The target is a Vibrio HipA N-terminal subdomain 1 domain-containing protein.

Target sequence: MSKLQQLDVFIGTNTKLGRLILPIGTETEFSFIYEDEWKHTGFPISPHIPFDDQASPRSIENYLRKLLPEGEAFEEMIQNTTISKNNTFGLIRKLGAETSGELSCKGKR

Starting nanobody binder, numbered sequentially along the chain: QVQLQESGGGLVQPGGSLRLSCAASGSIFGINMYGWYRQDPGKGRELVALISDYGGTKYAGSVKGRFTISRDNAKNTVYLEMSSLKPEDTAVYYCNAGLGFFRRGANDFWGQGTQVTVSS

In silico complex, binder last:
Amino acid sequence: MSKLQQLDVFIGTNTKLGRLILPIGTETEFSFIYEDEWKHTGFPISPHIPFDDQASPRSIENYLRKLLPEGEAFEEMIQNTTISKNNTFGLIRKLGAETSGELSCKGKR
Amino acid sequence: QVQLQESGGGLVQPGGSLRLSCAASGSIFGINMYGWYRQDPGKGRELVALISDYGGTKYAGSVKGRFTISRDNAKNTVYLEMSSLKPEDTAVYYCNAGLGFFRRGANDFWGQGTQVTVSS
Repeated sequence: MSKLQQLDVFIGTNTKLGRLILPIGTETEFSFIYEDEWKHTGFPISPHIPFDDQASPRSIENYLRKLLPEGEAFEEMIQNTTISKNNTFGLIRKLGAETSGELSCKGKR
Repeated sequence: QVQLQESGGGLVQPGGSLRLSCAASGSIFGINMYGWYRQDPGKGRELVALISDYGGTKYAGSVKGRFTISRDNAKNTVYLEMSSLKPEDTAVYYCNAGLGFFRRGANDFWGQGTQVTVSS
């Protein structure tokens, strides 16, 4: 049984960059760990999250919050969910899951 | 919700040059990576080039030194400048935009594609 929440991070069709990690029981103690291959062939997702895997929880959460919509778009996103607006991890996870489920010609499986 | 519109494709002789453009519109906040992919009929899309929101770049080996990806933040536009074009560069080129923290394909957005044909 894992004591961590984790999201794998991809770009394009199938290239894994790394993983976002949040210990269960915390809301802000984020870690981000890059895949070794991406460190050699790619670039950091943010200049504040370098390849040393030592980015501070604050730097990571600040980056994640910038991926979320703001204002009315944010309020529309959260009004149909039970996820707290302060649950950054849950909101990021929902954004990833919700997009794939509504594709018209392919459907959700 | 993001819309991507490619342009700049066409027919060119070997050794020629083209500049592809990809204009992004809609709710573009949170997009942290753009890319160009290309596809031959009946095959999967292959990566050509990536650019981050702060200017980091990556290229496929087959185009390194010949193609340049760049971004104009004021216009929300990503470019692919292609030079020394070869017949094997013939493909439909697709612009891609994504939020790098999501499951595979979950928040990737794709343009309609623009045809590049390199033929003598």

All structures and outcomes here are computed predictions, untested by experiment.

## Mutant 1: Phe101Ile

Phe101, in the binder's CDR3, rests against target Val9, Ile45 and Tyr63. Upon Phe101Ile, the complex is predicted to form about as readily. Isoleucine keeps Val9 and exchanges the other partners for Leu67 and Ile92, apparently an even hydrophobic trade. The starting design remains the current lead.

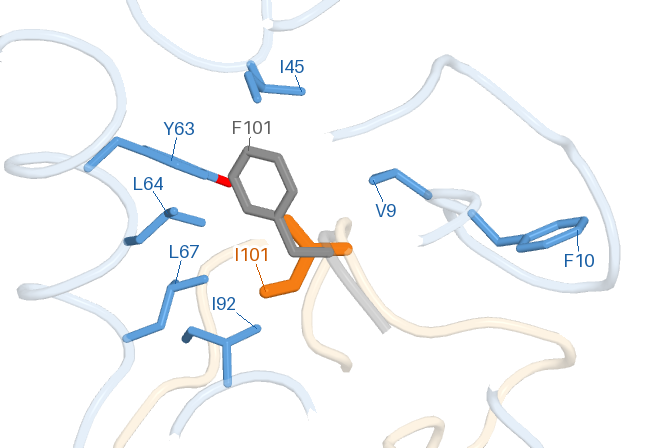
Phe101Ile near target Val9, Ile45 and Tyr63, with the old side chain gray, the new orange and target residues blue. Here and below, any dashes link polar atoms that lie close in one sampled model; some don't hold up in repeat predictions, and the text doesn't count them.

## Mutant 2: Gly100Val/Phe101Gly

Binder Gly100 grazes target Phe10, while Phe101 makes the contacts just described. The pair is predicted to be favorable and becomes the current lead. The pose shifts: Gly101 forms a backbone hydrogen bond with target Phe10, and Val100 brushes several hydrophobic residues. Removing the ring may let the backbones meet, though neither substitution is tested alone.

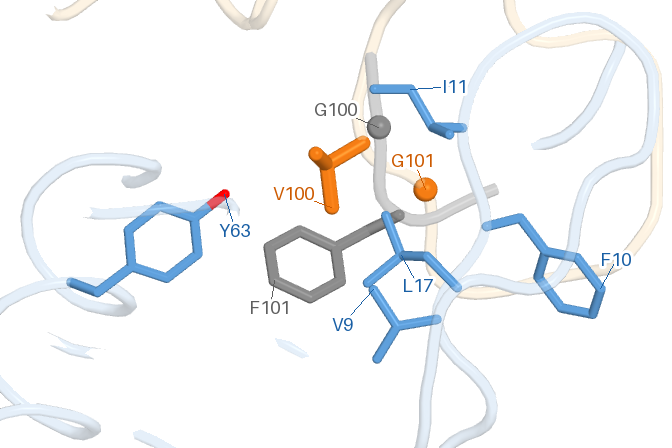
Gly100Val/Phe101Gly near target Val9, Phe10 and Ile11, with the old binder overlaid on the new pose.

## Mutant 3: Lys58Leu

Lys58, in the binder's CDR2, hydrogen-bonds to the backbone of target His40 and Gly42. Assuming the binder acquires Lys58Leu, the complex is expected to be less stable. Leucine meets target Ile11 in a different pose. It cannot donate side-chain hydrogen bonds, so an anchor is probably lost.

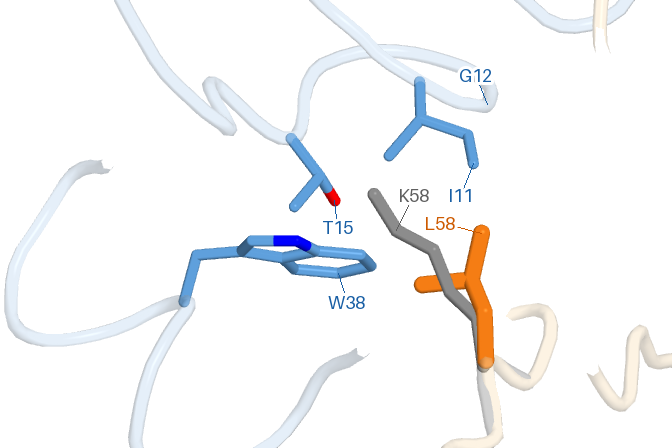
Lys58Leu near target Ile11 and Trp38, with the old binder overlaid on the new pose.

## Mutant 4: Tyr54Gln/Gly105Ala

Binder Tyr54 (CDR2) hydrogen-bonds to the backbone of target Pro44 and lies against Ser46 and Pro47; Gly105 (CDR3) skims target Gly12 to Asn14. With both substitutions, the modelled complex seems far more loosely bound. No reliable pose emerges, so contacts cannot apportion the blame.

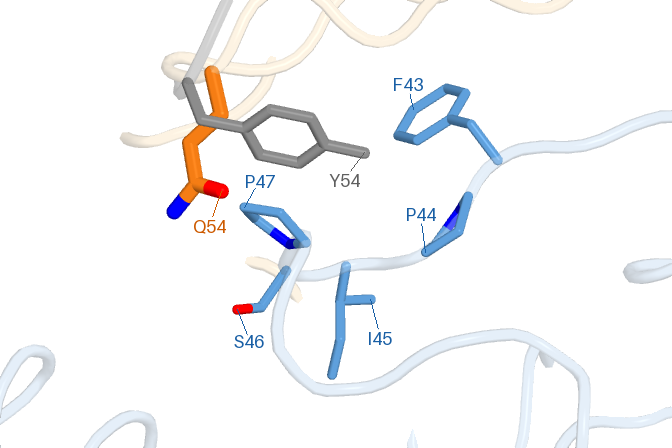
Tyr54Gln near target Pro44, Ser46 and Pro47.

## Mutant 5: Phe29Arg/Gly30Asn

In the binder's CDR1, Phe29 touches target Pro69 and Gly30 has no steady partner. Upon substitution, the complex is predicted to form more readily, making this the current lead. Arg29 forms a salt bridge with target Glu70 and hydrogen-bonds to the Lys66 and Leu68 backbone, while Asn30 makes only glancing contact. Charge complementarity plausibly helps, although the pair is not separated.

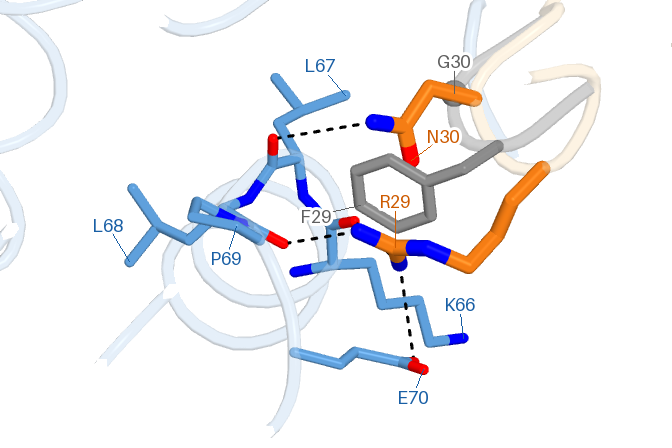
Phe29Arg/Gly30Asn near target Lys66, Leu68 and Glu70, with the old binder overlaid on the new pose.

## Mutant 6: Gly56Asn

Binder Gly56, in CDR2, scarcely reaches target Phe43. Gly56Asn is computed to be favorable and joins the current lead. Asparagine settles against the aromatic ring, probably covering surface that glycine leaves open.

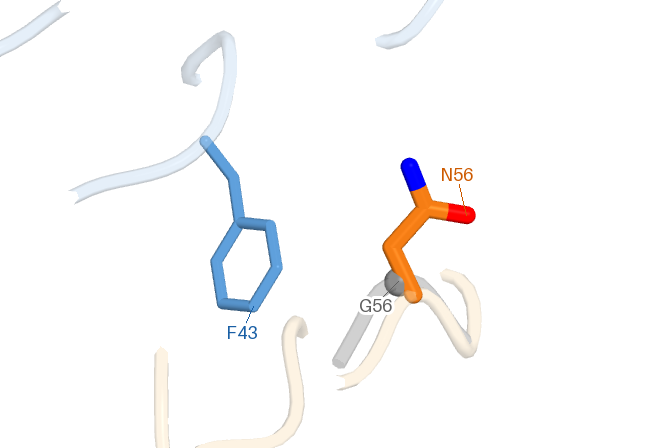
Gly56Asn beside target Phe43.

## Mutant 7: Val100Ile/Arg103Asn

Binder Val100 brushes target Val9, Ile45 and their neighbors; Arg103 grazes Phe10 and Gly96. Assuming both substitutions, the complex is expected to be less stable. Ile100 meets target Ile11 and Asn103 pairs its backbone with Asp8, but binder Asn32 and Asn107 lose hydrogen bonds. The rearrangement may cost more than it gains.

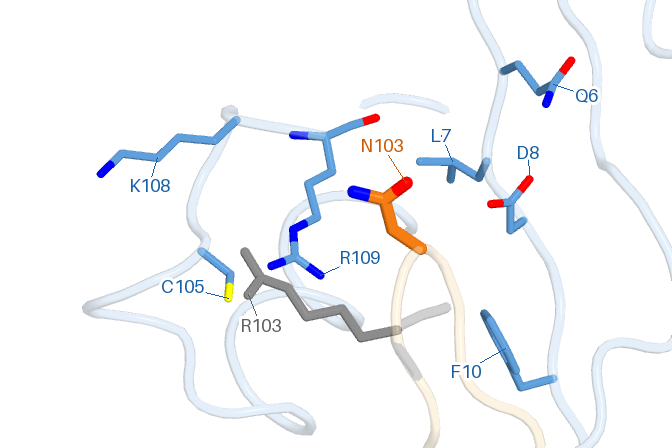
Arg103Asn near target Leu7, Asp8 and Phe10.

## Mutant 8: Arg103Gly/Gly105Ser

Binder Arg103 and Gly105 lightly touch the target, at Phe10 and Gly96 and at Gly12 and Thr13 respectively. With these substitutions, the modelled complex seems more loosely bound. Gly103 hydrogen-bonds to target Asp8, and Ser105 to Thr13 and Ser100, yet binder Arg104 and Asn107 lose contacts. New hydrogen bonds may not repay those displaced interactions.

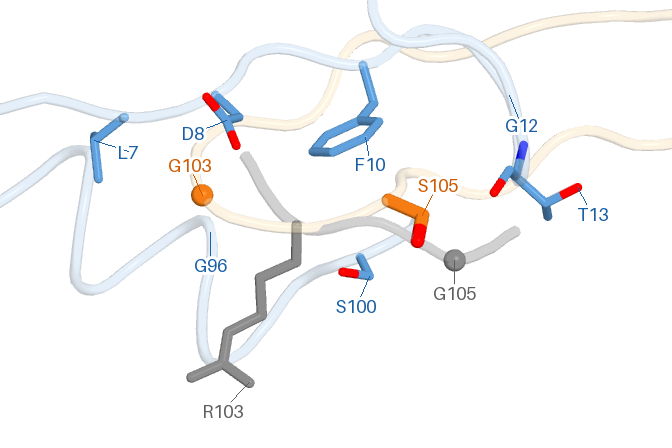
Arg103Gly/Gly105Ser near target Asp8, Thr13 and Ser100.

## Mutant 9: Tyr54Met

Binder Tyr54 still engages target Pro44, Ser46 and Pro47. Upon Tyr54Met, the complex is predicted to form less readily. Methionine retains only Pro47, and binder Arg29 loses its backbone partners. The site probably prefers a ring with a hydrogen-bonding group.

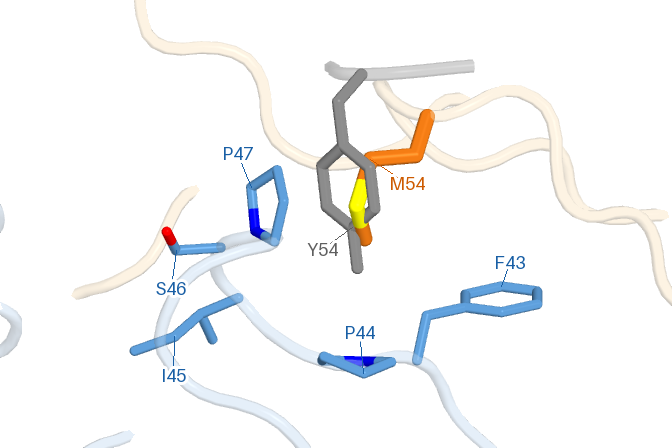
Tyr54Met near target Pro44, Ser46 and Pro47.

## Mutant 10: Asn56Trp/Asp108Tyr

Binder Asn56 covers target Phe43, while Asp108 (CDR3) hydrogen-bonds to the backbone and side chain of Thr13. The pair is predicted to be strongly unfavorable. Both rings make contact, Trp56 with target Gly42 and Phe43 and Tyr108 with Gly12 and Thr13, but the Thr13 hydrogen bonds vanish. That loss or the added bulk could be responsible.

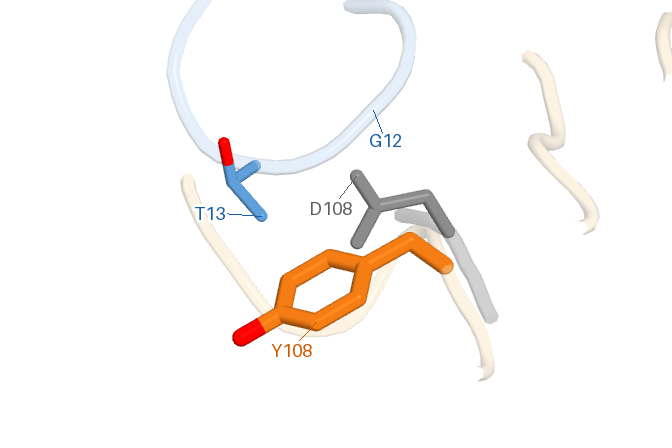
Asp108Tyr near target Gly12 and Thr13.

## Mutant 11: Phe102Tyr/Arg104Phe

In the binder's CDR3, Phe102 nestles among target Leu7, Val9, Leu64, Leu67 and Ile92, and Arg104 lies against Phe10. Assuming both substitutions, the complex is expected to be far less stable. Phe104 keeps target Phe10, but Tyr102 loses Val9, Leu64 and Leu67, suggesting a poorer hydrophobic fit.

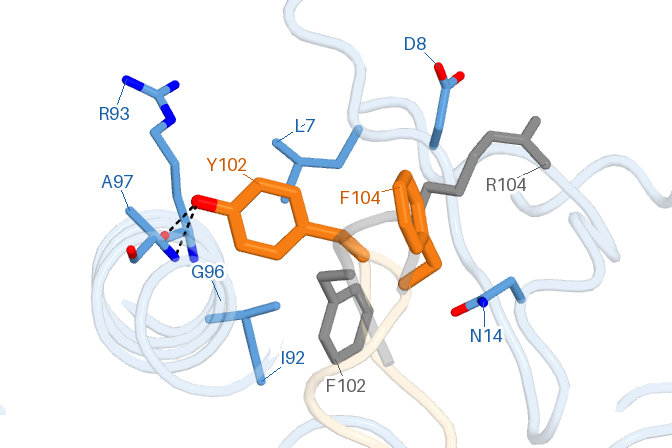
Phe102Tyr/Arg104Phe near target Leu7, Asn14 and Ile92.

## Mutant 12: Met33Phe/Arg104Phe

Binder Met33 (CDR1) contacts target Ile11, Trp38 and Phe43, and Arg104 contacts Phe10. With two phenylalanines in their place, the modelled complex seems much more loosely bound. The pose shifts, Phe33 loses target Trp38, and Phe104 hardly reaches Phe10. Rigid rings may fit less well than the flexible originals.

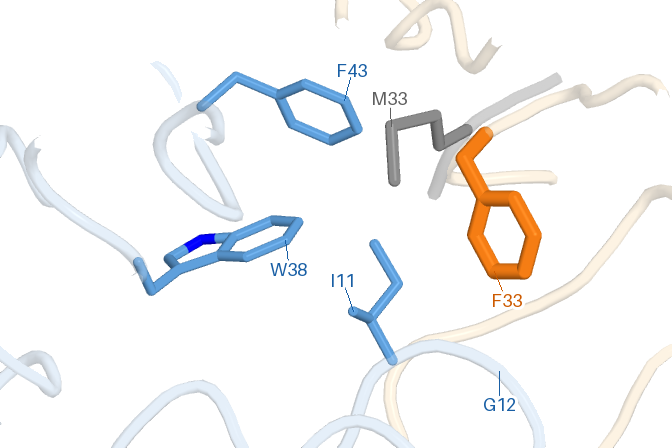
Met33Phe near target Ile11, Trp38 and Phe43.

## Mutant 13: Phe102Tyr

This mutant alters only binder Phe102, within its cluster of aliphatic target residues. Upon Phe102Tyr, the complex is predicted to form far less readily. Tyrosine loses target Leu7 and Leu64 and gains Gly96. Its hydroxyl is probably costly to bury here, which could suffice to explain mutant 11.

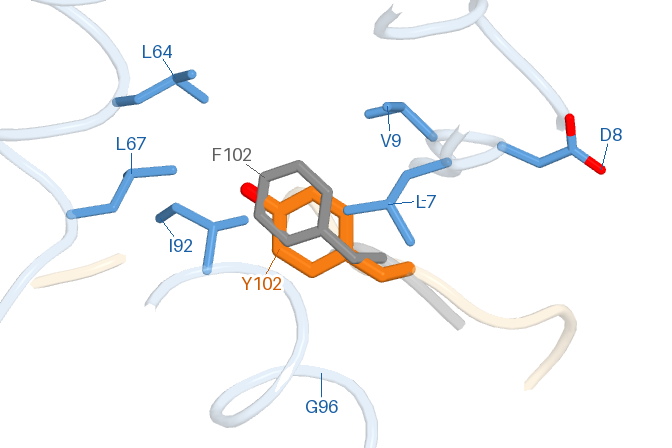
Phe102Tyr among target Leu7, Val9, Leu64, Leu67 and Ile92.

## Mutant 14: Ile51Lys/Gly105Ala

Binder Ile51 (CDR2) grazes target Phe43, and Gly105 skims Gly12 and Thr13. The pair is computed to be strongly unfavorable. Both new residues make only faint contact, while the pose shifts and binder Asn32 and Arg104 lose partners. Altered loop shape is a possible cause, but the contacts leave it unsettled.

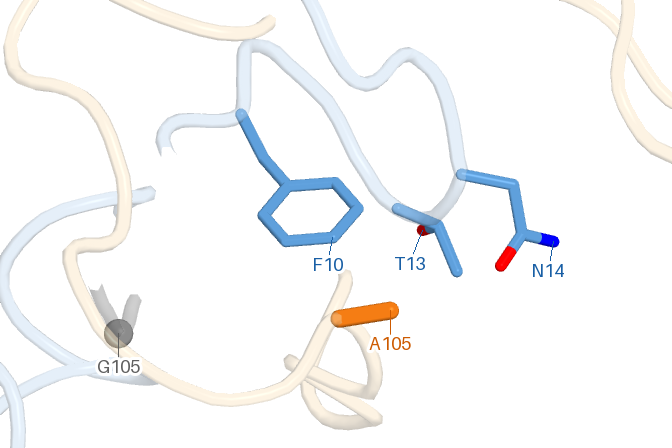
Gly105Ala near target Phe10, Thr13 and Asn14, with the old binder overlaid on the new pose.

## Mutant 15: Tyr54Asp/Phe102Leu

Binder Tyr54 holds the target's Pro44 loop, and Phe102 occupies the aliphatic cluster. Assuming both substitutions, the complex is expected to be much less stable. No dependable pose is found, perhaps because two aromatic anchors disappear together.

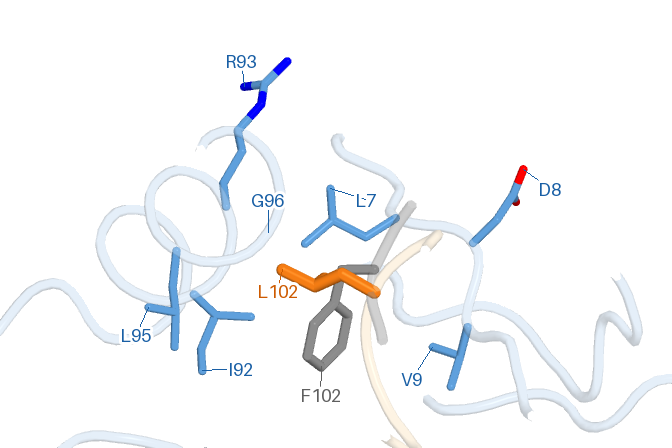
Phe102Leu near target Leu7, Val9 and Ile92.

## Mutant 16: Gly105Arg

Binder Gly105 lies lightly against target Gly12 and Thr13. With Gly105Arg, the modelled complex seems far more loosely bound. Arginine reaches target Phe10 and Thr13, but binder Arg104 and Asn107 lose contacts, and Arg103 approaches the like-charged target Arg93. Mutants carrying alanine or serine here also fall behind, suggesting that the loop needs glycine's small size or flexibility.

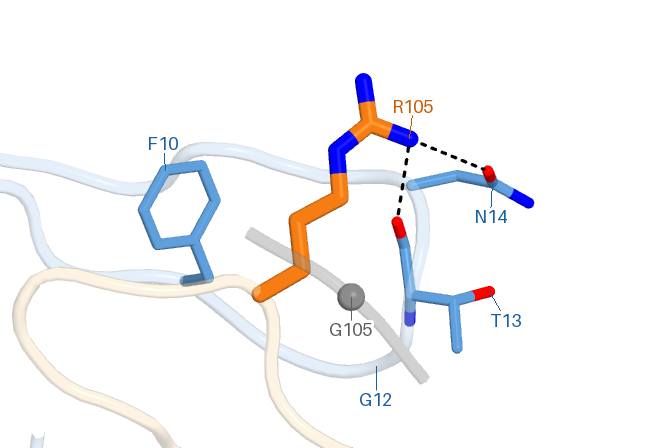
Gly105Arg near target Phe10, Gly12 and Thr13.

## Mutant 17: Gly98Gln/Leu99Tyr

In the binder's CDR3, Gly98 grazes target Ile11, and Leu99 brushes Phe10 to Gly12. Upon substitution, the complex is predicted to form more readily, and this becomes the current lead. Gln98 lies against target Ile11 and Gly12, Tyr99 hydrogen-bonds to the target Gly101 backbone, and binder Gly105 gains hydrogen bonds to Asn14. Together, the larger side chains probably fill underused space.

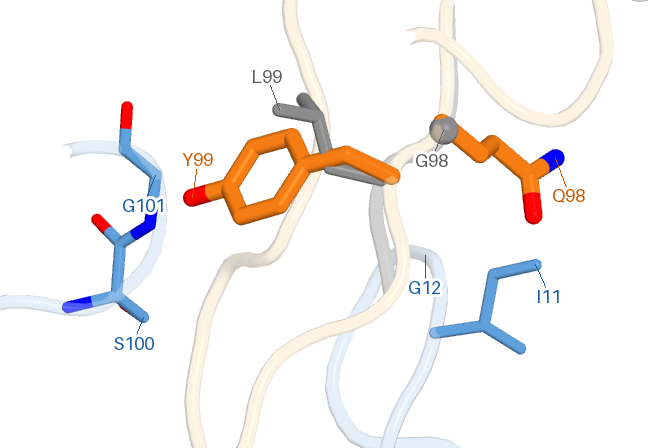
Gly98Gln/Leu99Tyr near target Ile11, Gly12, Ser100 and Gly101.

## Mutant 18: Ala106Thr

Binder Ala106, in CDR3, only skims target Gly12 and Ser100. Ala106Thr is predicted to have essentially no effect and is not retained. Threonine also makes just slight contact, with target Gly12 and Thr13, suggesting a peripheral position.

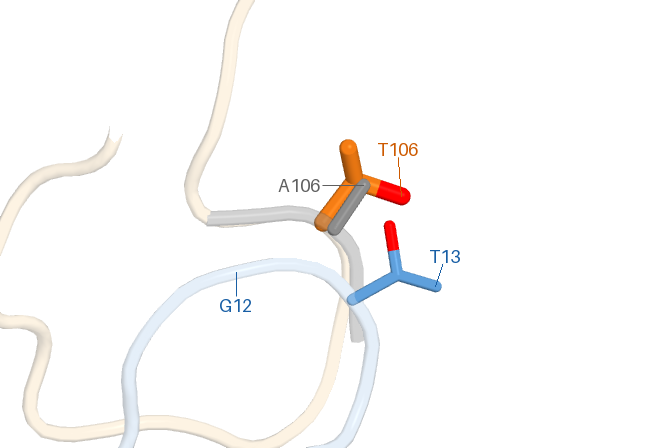
Ala106Thr near target Gly12 and Thr13.

## Mutant 19: Ser52Asp/Phe102Val

Binder Ser52 (CDR2) touches target Phe43, while Phe102 contacts Val9, Leu64, Leu67 and Ile92. Assuming both substitutions, the complex is expected to be less stable. Asp52 keeps Phe43, but Val102 retains only Ile92 of the old partners, and binder Tyr54 loses its hydrogen bond. Valine may underfill the cluster, and a charge beside Phe43 could also hurt.

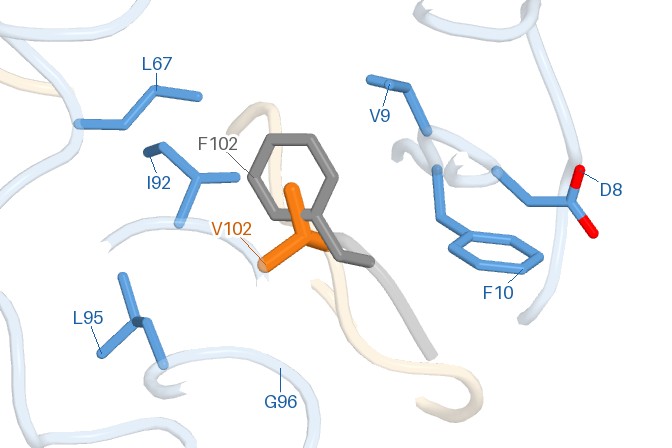
Phe102Val near target Val9, Leu67, Ile92 and Leu95.

## What the predictions favor

The best design is mutant 17, predicted to bind far better than the start. It carries Phe29Arg/Gly30Asn/Gly56Asn/Gly98Gln/Leu99Tyr/Gly100Val/Phe101Gly.

Final sequence: QVQLQESGGGLVQPGGSLRLSCAASGSIRNINMYGWYRQDPGKGRELVALISDYGNTKYAGSVKGRFTISRDNAKNTVYLEMSSLKPEDTAVYYCNAQYVGFRRGANDFWGQGTQVTVSS

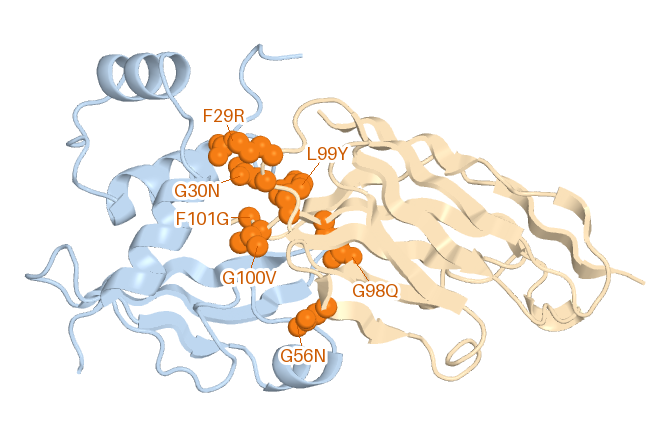
The final complex, with the target pale blue, the binder pale orange and side chains that differ from the start as orange spheres.

In CDR3, the predictions favor phenylalanine at 102, among target Val9, Leu64, Leu67 and Ile92. They also favor hydrogen bonds along target Phe10 to Asn14, supplied by binder Gly101, Arg104, Gly105, Asn107 and Asp108. The Gln98/Tyr99 pair extends this surface, and Val100 meets target Ile45.

In CDR1 and CDR2, the models favor a positive Arg29 facing target Glu70 and a hydrogen-bonding aromatic Tyr54 beside Pro44 and Pro47. Around target Phe43 they favor flexible Met33, modest polar Asn56 and long, polar Lys58.

The clearest things to avoid are a hydroxyl on the ring at binder position 102, a large side chain at 105, and purely hydrophobic replacements at 54 or 58. New contacts are seldom predicted to help when they displace the hydrogen bonds already holding the loops to the target.